Side-chain changes in a minibinder against an ASCH domain-containing protein

The target is an ASCH domain-containing protein from Thermodesulfobacteriota.

Target sequence: MARIPLEKALNWALSQAPQLKEGDCLDLLCKKRNRLVRIVKLKKGYRLEERGFFKEDHQAAELKELAKVLARLIAREFPRSHMLWAFKRRA

Starting binder sequence: NEDELDAMLALMLVNILIKVAAKQLRENSSEEKRREIARKYIKQLRELRRSSAHLRGPLGEEIIRLATEWIEANSEVAGVSPQ

In silico complex, binder last:
Amino acid sequence: MARIPLEKALNWALSQAPQLKEGDCLDLLCKKRNRLVRIVKLKKGYRLEERGFFKEDHQAAELKELAKVLARLIAREFPRSHMLWAFKRRA
Amino acid sequence: NEDELDAMLALMLVNILIKVAAKQLRENSSEEKRREIARKYIKQLRELRRSSAHLRGPLGEEIIRLATEWIEANSEVAGVSPQ
């Protein structure tokens, strides 16, 4: 569990994602922990769970699509955040 | 511009993959483990190169060049084609 600057969240997640095993996930949360973006490693690709201002699920077939979706979700869910909680969770 | 964002993200990813792969190779001395790591990141870089083939201009060329150079440099360790 670590606090990271908002501007480093995308890079952190994309650095972790290639190392995930199926079922592992990465969580990004705002300070109050009431908004969440979760990346779940699937057998192929990734699922993103958005739980904050929006409650939607997204998919990404590979890292480049993951980057595009995640960049949008970080901006959408953490518009006023300076720091995020960043967690890597095993299945 | 979607194409510009696409290229910037792909460039970020190629540099991330190279950095992460380098770290994992430094942390592992076993020939078998190094082969596994090299194969994993060659696979990822091939996928990124393929999904970025439509990008034109200097950013697209840089993405392709960086991925291709890393694949070629590590293909022998991985025991795979340098393509």

Nothing here has been tested at the bench, and all structures and effects on binding are computed predictions.

The first step is H54K, in a loop of the binder, and the predicted effect is strongly positive. His54 only grazes the target's Lys64, and the lysine that replaces it makes no lasting contact with the target, so the contacts do not explain the gain. The variant becomes the parent sequence, the best design so far, on which the next change is made and against which it is judged.

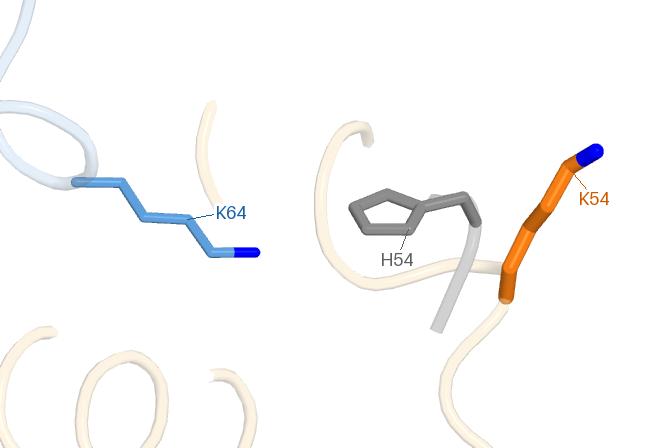
H54K beside the target's Lys64, with the old side chain in gray, the new one in orange and the target in blue. Throughout, dashed lines are the polar contacts of just the one model drawn; only those that persist from model to model count as bonds in the text.

The second step combines I16N in the binder's first helix with K40W in its second, and the pair is predicted to be very harmful. Ile16 lies against the target's Asn11, Leu14 and Ser15. Asparagine stays in touch with them and hydrogen-bonds to Asn11, but offers less nonpolar surface. Lys40 donates a hydrogen bond to the backbone of the target's Pro18, whereas tryptophan merely brushes that residue. Either loss could be responsible, and new contacts from the binder's Met12 to Asn11 and Leu14 do not compensate.

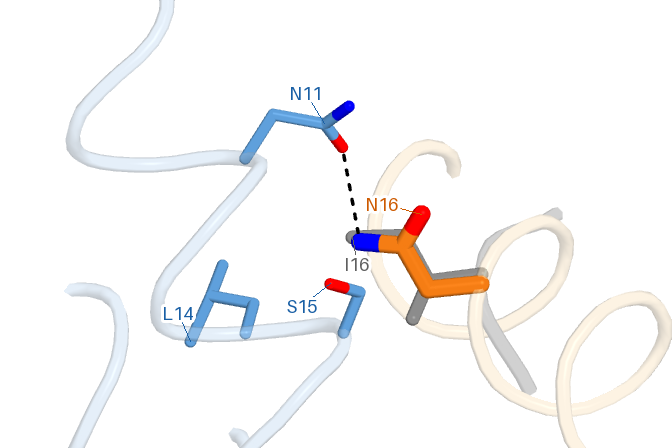
I16N with the target's Asn11, Leu14 and Ser15.

Next comes S51A, in the second helix, with a strongly negative predicted effect. The backbone hydrogen bond from this position to the target's Lys64 survives, the alanine also rests against that lysine, and the binder's Asp6 gains contact with the target's Lys68. These contacts give no reason for the decline. The serine hydroxyl may matter to the local structure or solvation, and it is retained.

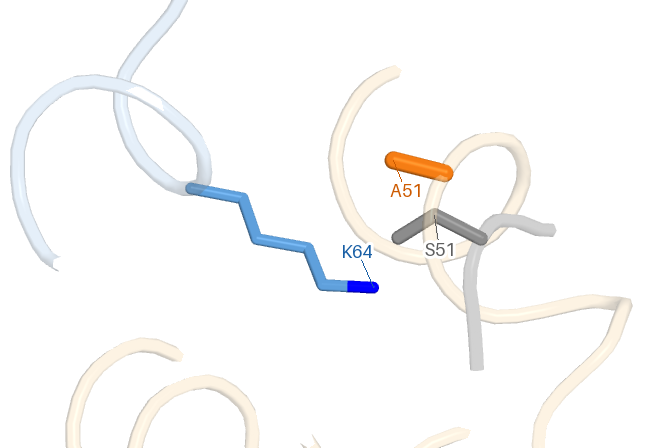
S51A with the target's Lys64.

In the fourth step, L13F is predicted to be very harmful. Leu13 sits in the middle of the first helix's binding face, among the target's Leu14, Leu63, Lys64 and Ala67. With phenylalanine there, the binder can no longer be placed reliably on the target. Both side chains are hydrophobic, so the likely difficulty is shape: a broad, rigid ring may not fit a space that suits a branched aliphatic group.

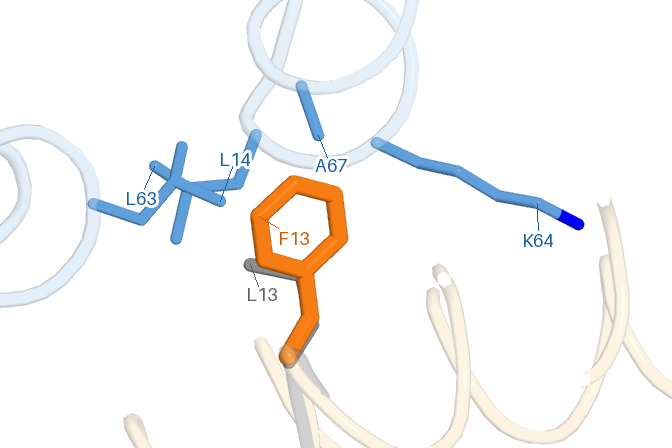
L13F, laid onto the parent's pose, with the target's Leu14, Leu63, Lys64 and Ala67.

The fifth step, D6E, lengthens an acidic side chain early in the first helix, and its predicted effect is negative. In this parent, Asp6 forms a salt bridge with the target's Lys68. Glutamate instead lies along the target's Lys64 and pairs with it, while the binder's Ser51 gains a hydrogen bond to the same lysine. The charge is conserved, but the extra methylene seems to carry it away from a useful partner. Aspartate stays.

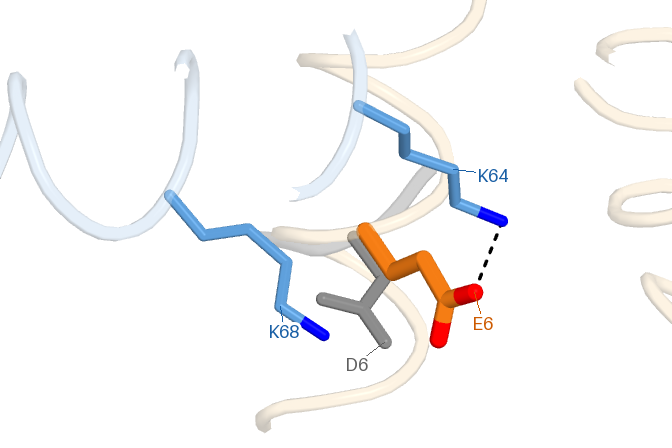
D6E with the target's Lys64 and Lys68.

For K19R, also in the first helix, the predicted effect is negative and large. The binder's Lys19 has no persistent partner on the target, whereas arginine reaches Asn11 and Ser15 and hydrogen-bonds to both. The added bonds do not account for the result. One possibility is that they fail to repay the cost of immobilizing a long side chain and stripping water from its charged end.

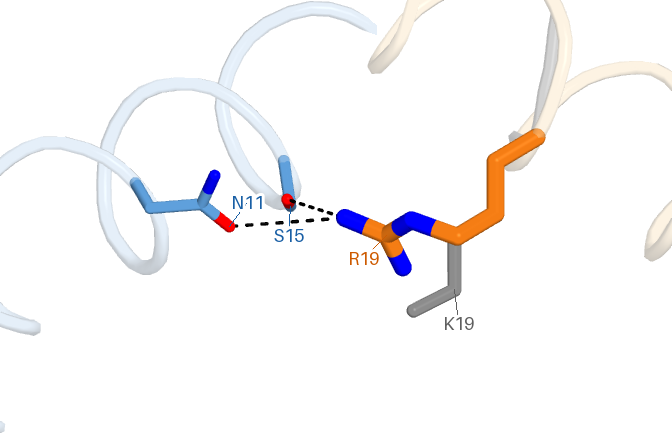
K19R with the target's Asn11 and Ser15.

Step seven makes the change L17F, which is predicted to be highly harmful. The binder's Leu17, one helical turn beyond Leu13, meets the target's Pro18 and Leu63. The phenylalanine variant has no dependable binding mode, so its contacts cannot be described. As at position 13, hydrophobic character is not enough, and the site appears to depend on the size and shape of leucine.

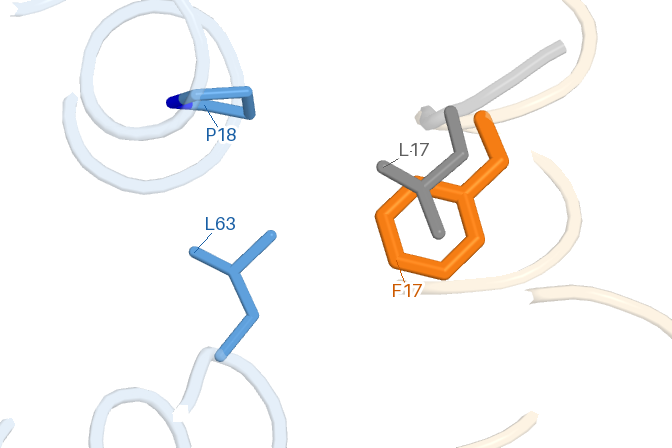
L17F with the target's Pro18 and Leu63.

Q44R and L48E enter the second helix together in step eight, and their predicted effect is strongly negative. In the parent, Gln44 is at the edge of contact with the target's Leu63, and Leu48 lies against the target's Lys64. With both replaced, the arrangement of the complex becomes uncertain. A glutamate near a lysine can look attractive, but much of a lysine side chain is hydrocarbon, which leucine is suited to cover. Arginine, for its part, would bring a charge close to nonpolar Leu63. The two changes cannot be judged separately.

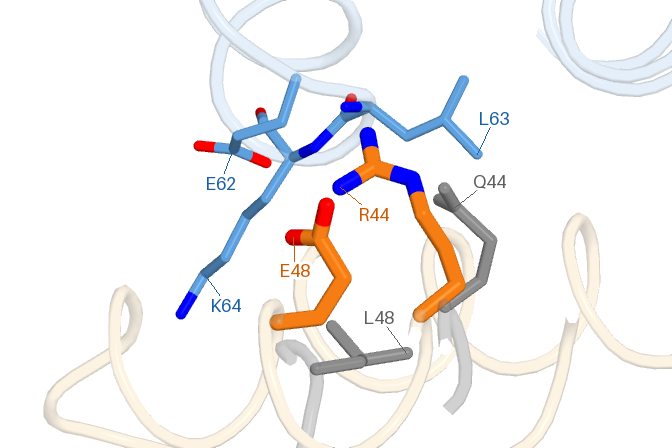
L48E and Q44R, laid onto the parent's pose, with the target's Glu62, Leu63 and Lys64.

Step nine pairs Q44H with I64L, a change in the binder's third helix, and the combination is predicted to be helpful. Where Gln44 scarcely reaches the target's Leu63, histidine settles against it, plausibly because a compact, flat ring presents a better surface to leucine. The binder's residue 64 stays clear of the target as either isoleucine or leucine, although it could influence the binder's own fold. The new contact is the visible difference, but neither change is tested alone. Both are carried forward in the new parent sequence.

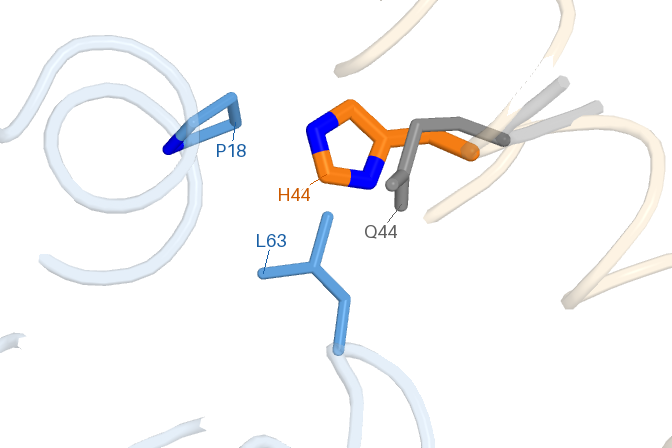
Q44H with the target's Pro18 and Leu63.

With I16Y, in step ten, the predicted effect is sharply negative. The fit of the binder's Ile16 against the target's Asn11, Leu14 and Ser15 gives way to a complex with no well-defined geometry. Tyrosine may simply be too large to lie against this helix of the target. Together with the earlier asparagine variant, whose result is shared with K40W, this suggests a preference for a nonpolar side chain of moderate size.

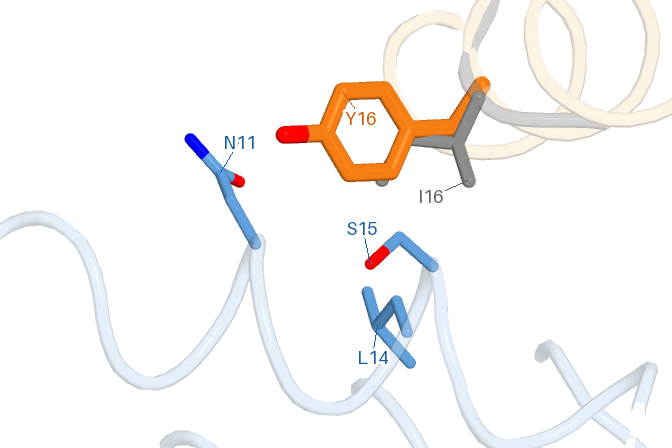
I16Y with the target's Asn11, Leu14 and Ser15.

The eleventh step is L17R, and it is predicted to do great harm. In the present parent, Leu17 rests on the target's Pro18, and with arginine the binder has no clear position on the target. A proline ring offers nothing to balance a positive charge. Since phenylalanine fares badly here too, the common explanation is probably that neither larger side chain reproduces the close nonpolar fit of leucine.

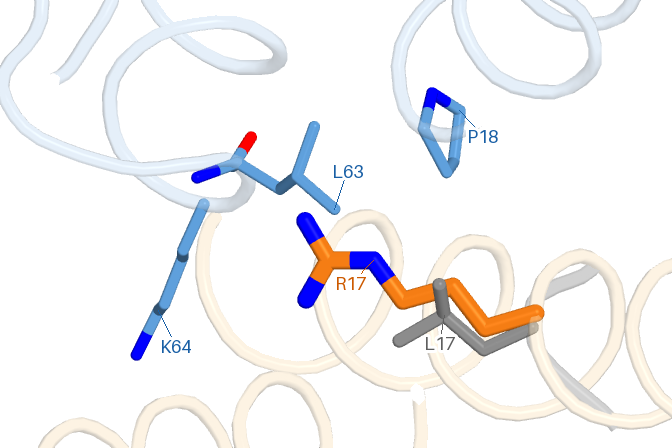
L17R, laid onto the parent's pose, with the target's Pro18, Leu63 and Lys64.

E47V, in the second helix, follows, and its predicted effect is markedly negative. The binder's Glu47 makes only glancing contact with the target's Glu62, while valine lies more fully against it. Removing one of two neighboring acids might be expected to help, so the contacts leave this outcome unexplained. The cost may lie within the binder, as valine branches close to the backbone and favors helices less than glutamate does.

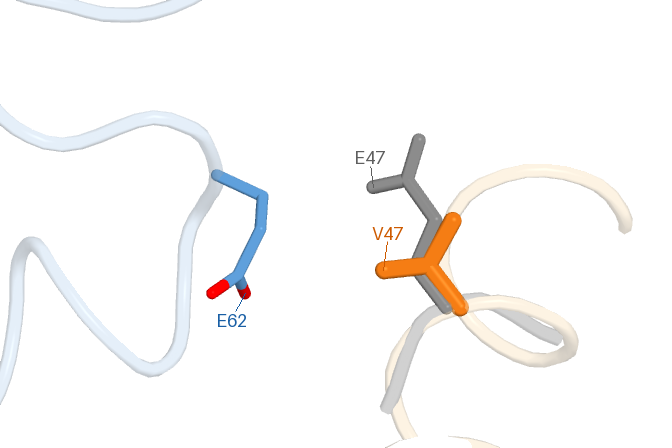
E47V with the target's Glu62.

In step thirteen, L9R is predicted to be very harmful. Leu9, in the first helix, covers the target's Ala67 and Lys68, and arginine still lies against both. The losses appear elsewhere: the binder's Asp6 gives up its salt bridge with Lys68, Lys40 its hydrogen bond to the Pro18 backbone, and Ser52 its hydrogen bond to Lys64. The binder's Glu47 also comes close to the like charge of the target's Glu62. A positive charge beside Lys68 may shift the binder enough to disturb distant contacts.

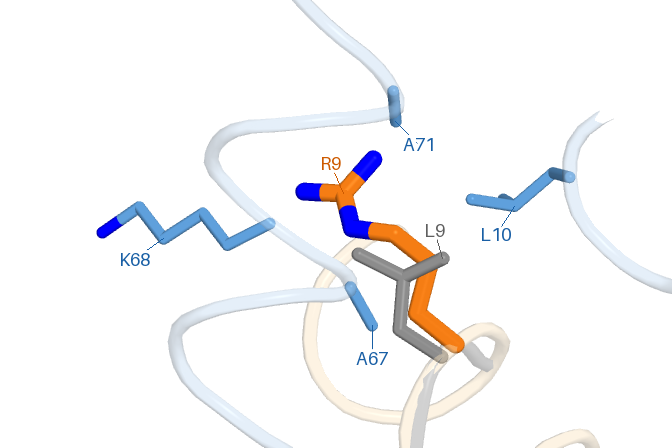
L9R with the target's Leu10, Ala67, Lys68 and Ala71.

The predicted effect of the next change, Y41M, is negative. Tyr41, in the second helix, lies against the target's Pro18, which methionine only just reaches. Aromatic rings are good partners for proline, whose ring hydrogens interact favorably with an aromatic face. A narrow, flexible methionine presumably cannot supply the same surface, and the parent keeps its tyrosine.

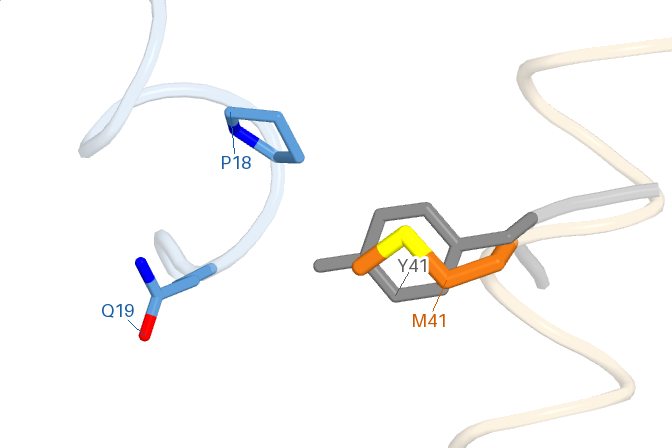
Y41M with the target's Pro18 and Gln19.

Step fifteen joins L13Y and Q24N, both in the first helix, with a predicted effect that is large and negative. In the parent, Leu13 contacts the target's Leu14, Leu63 and Lys64, and Gln24 hydrogen-bonds to the target's Gln19. The variant cannot be positioned with any certainty. The earlier phenylalanine result suggests that a ring at position 13 would be enough to cause this, although the shorter asparagine might also fall short of Gln19.

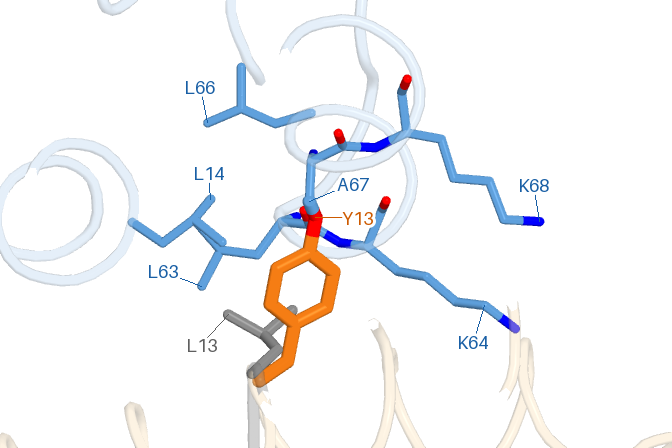
L13Y with the target's Leu14, Leu63, Lys64, Leu66, Ala67 and Lys68.

D6E together with S52A, in step sixteen, is predicted to be harmful. Here the parent's Asp6 bridges the target's Lys64 and Lys68, and glutamate keeps only Lys64. At the end of the second helix, alanine lacks the hydroxyl with which Ser52 binds Lys64. The binder's Ser51 trades its backbone hydrogen bond for other contacts with that lysine, and its Glu47 approaches the target's Glu62. Both glutamate variants thus lose the salt bridge to Lys68, while the separate cost of S52A remains unknown.

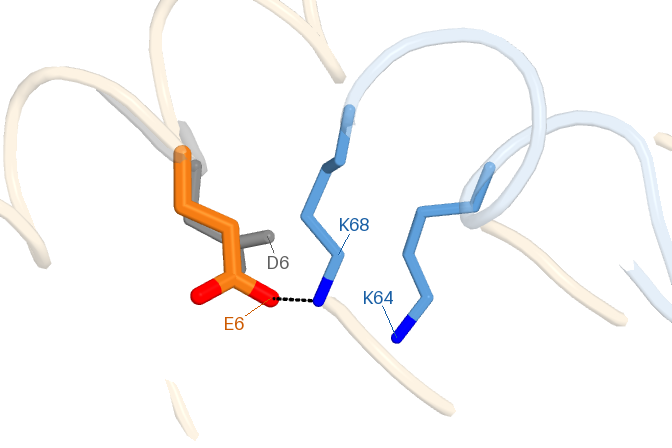
D6E with the target's Lys64 and Lys68.

Step seventeen introduces I16Y alongside H44V, and the predicted effect is severely negative. The parent has Ile16 against the target's Asn11, Leu14 and Ser15, and His44 against its Leu63, but the variant yields no trustworthy arrangement of the two proteins. I16Y alone already has this effect. The step therefore shows only that valine at position 44 does not rescue it.

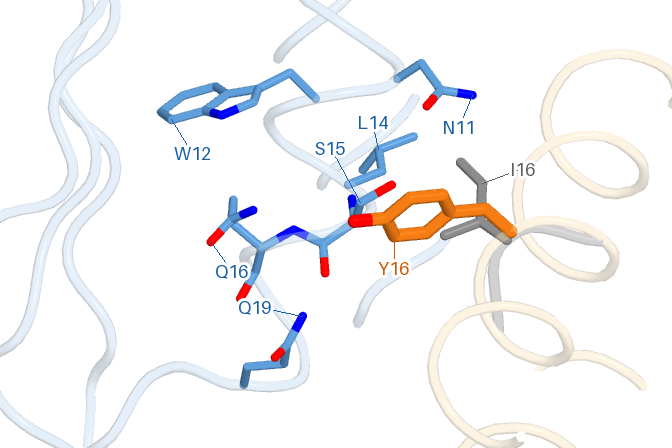
I16Y, laid onto the parent's pose, with the target's Asn11, Trp12, Leu14, Ser15, Gln16 and Gln19.

A10M, in the first helix, is predicted to be harmful. Ala10 is only just in contact with the target's Lys64, and methionine presses against it. In exchange, the binder's Leu13 and Leu48 lose their contacts with that lysine, Ser52 loses its hydrogen bond, and Glu47 moves near the target's Glu62. The larger side chain seems to displace Lys64 from its existing partners, which suggests that alanine is useful for the room it leaves.

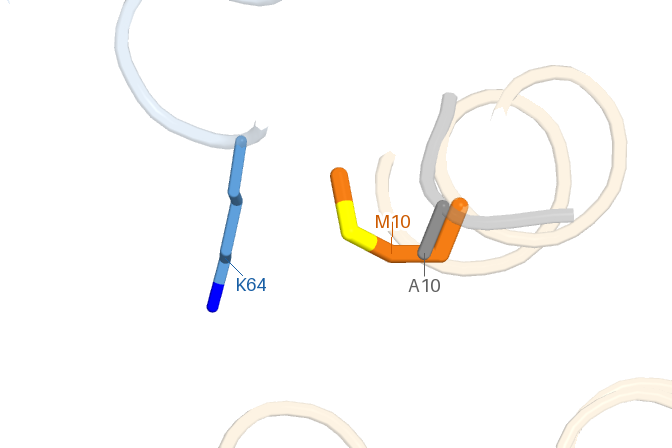
A10M with the target's Lys64.

In step nineteen, L13R and L48F together have a strongly negative predicted effect. Both binder leucines flank the target's Lys64, and Leu13 also meets Leu14 and Leu63. Once they are replaced, no reliable complex emerges. Arginine would put a positive charge among nonpolar groups and beside a lysine, and phenylalanine could crowd the same region, but the blame cannot be divided. The parent sequence is unchanged.

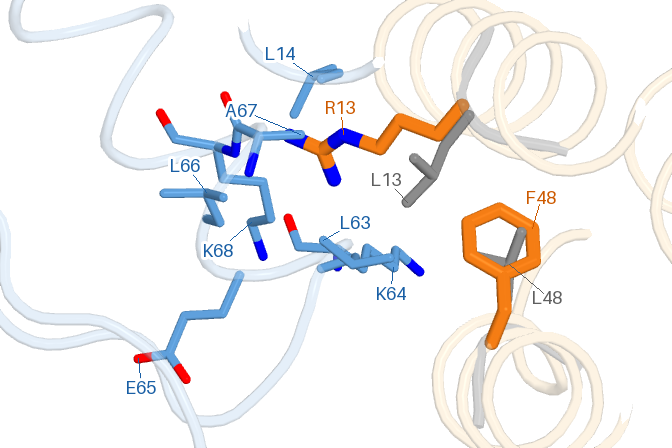
L13R and L48F, laid onto the parent's pose, with the target's Leu14, Leu63, Lys64, Glu65, Leu66, Ala67 and Lys68.

The best design overall is the parent established in step nine, which carries H54K, Q44H and I64L. It is predicted to be much better than the starting design, and its interface is modelled with confidence.

Final binder sequence: NEDELDAMLALMLVNILIKVAAKQLRENSSEEKRREIARKYIKHLRELRRSSAKLRGPLGEEILRLATEWIEANSEVAGVSPQ

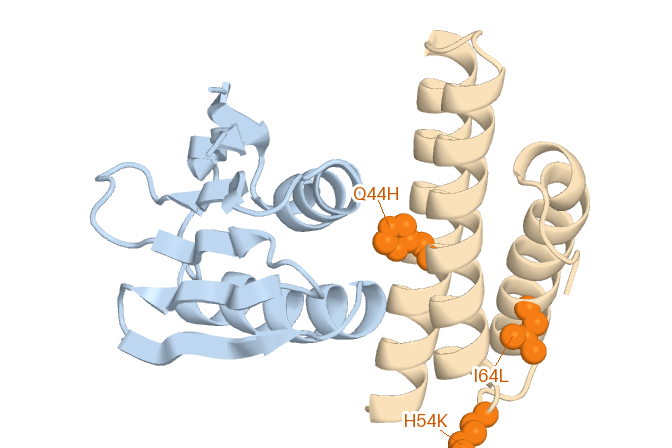
The final complex, with the target in pale blue, the binder in pale orange and the side chains that differ from the start as orange spheres.

Against this target, the predictions favor a first helix with a row of aliphatic side chains of moderate size. The binder's Leu9 covers the target's Ala67 and Lys68, Leu13 fits among Leu14, Leu63 and Lys64, Ile16 lies along Asn11, Leu14 and Ser15, and Leu17 meets Pro18. Every variant with an aromatic or arginine replacement in this row fares much worse. Met12 and Val20, which are never varied, extend the surface to the target's Leu10, Ser15 and Gln19.

Around the target's Lys64 and Lys68, the predictions favor a short acid at binder position 6, a small residue at 10 and serine at 51, with Leu48 and Ser52 kept to cover and hydrogen-bond Lys64. Near the target's Pro18 they favor the aromatic ring of Tyr41, and the best design also retains the hydrogen bonds from Lys40 to the Pro18 backbone and from Gln24 to the target's Gln19. Histidine at 44, against the target's Leu63, is favored in company with leucine at binder position 64.

Lysine at binder positions 19 and 54 and glutamate at 47 are preferred to the alternatives tried, for reasons the contacts do not reveal. The predictions argue against adding bulk around the target's Lys64, placing positive charge in the aliphatic row, or accepting a new contact at the expense of those already in place.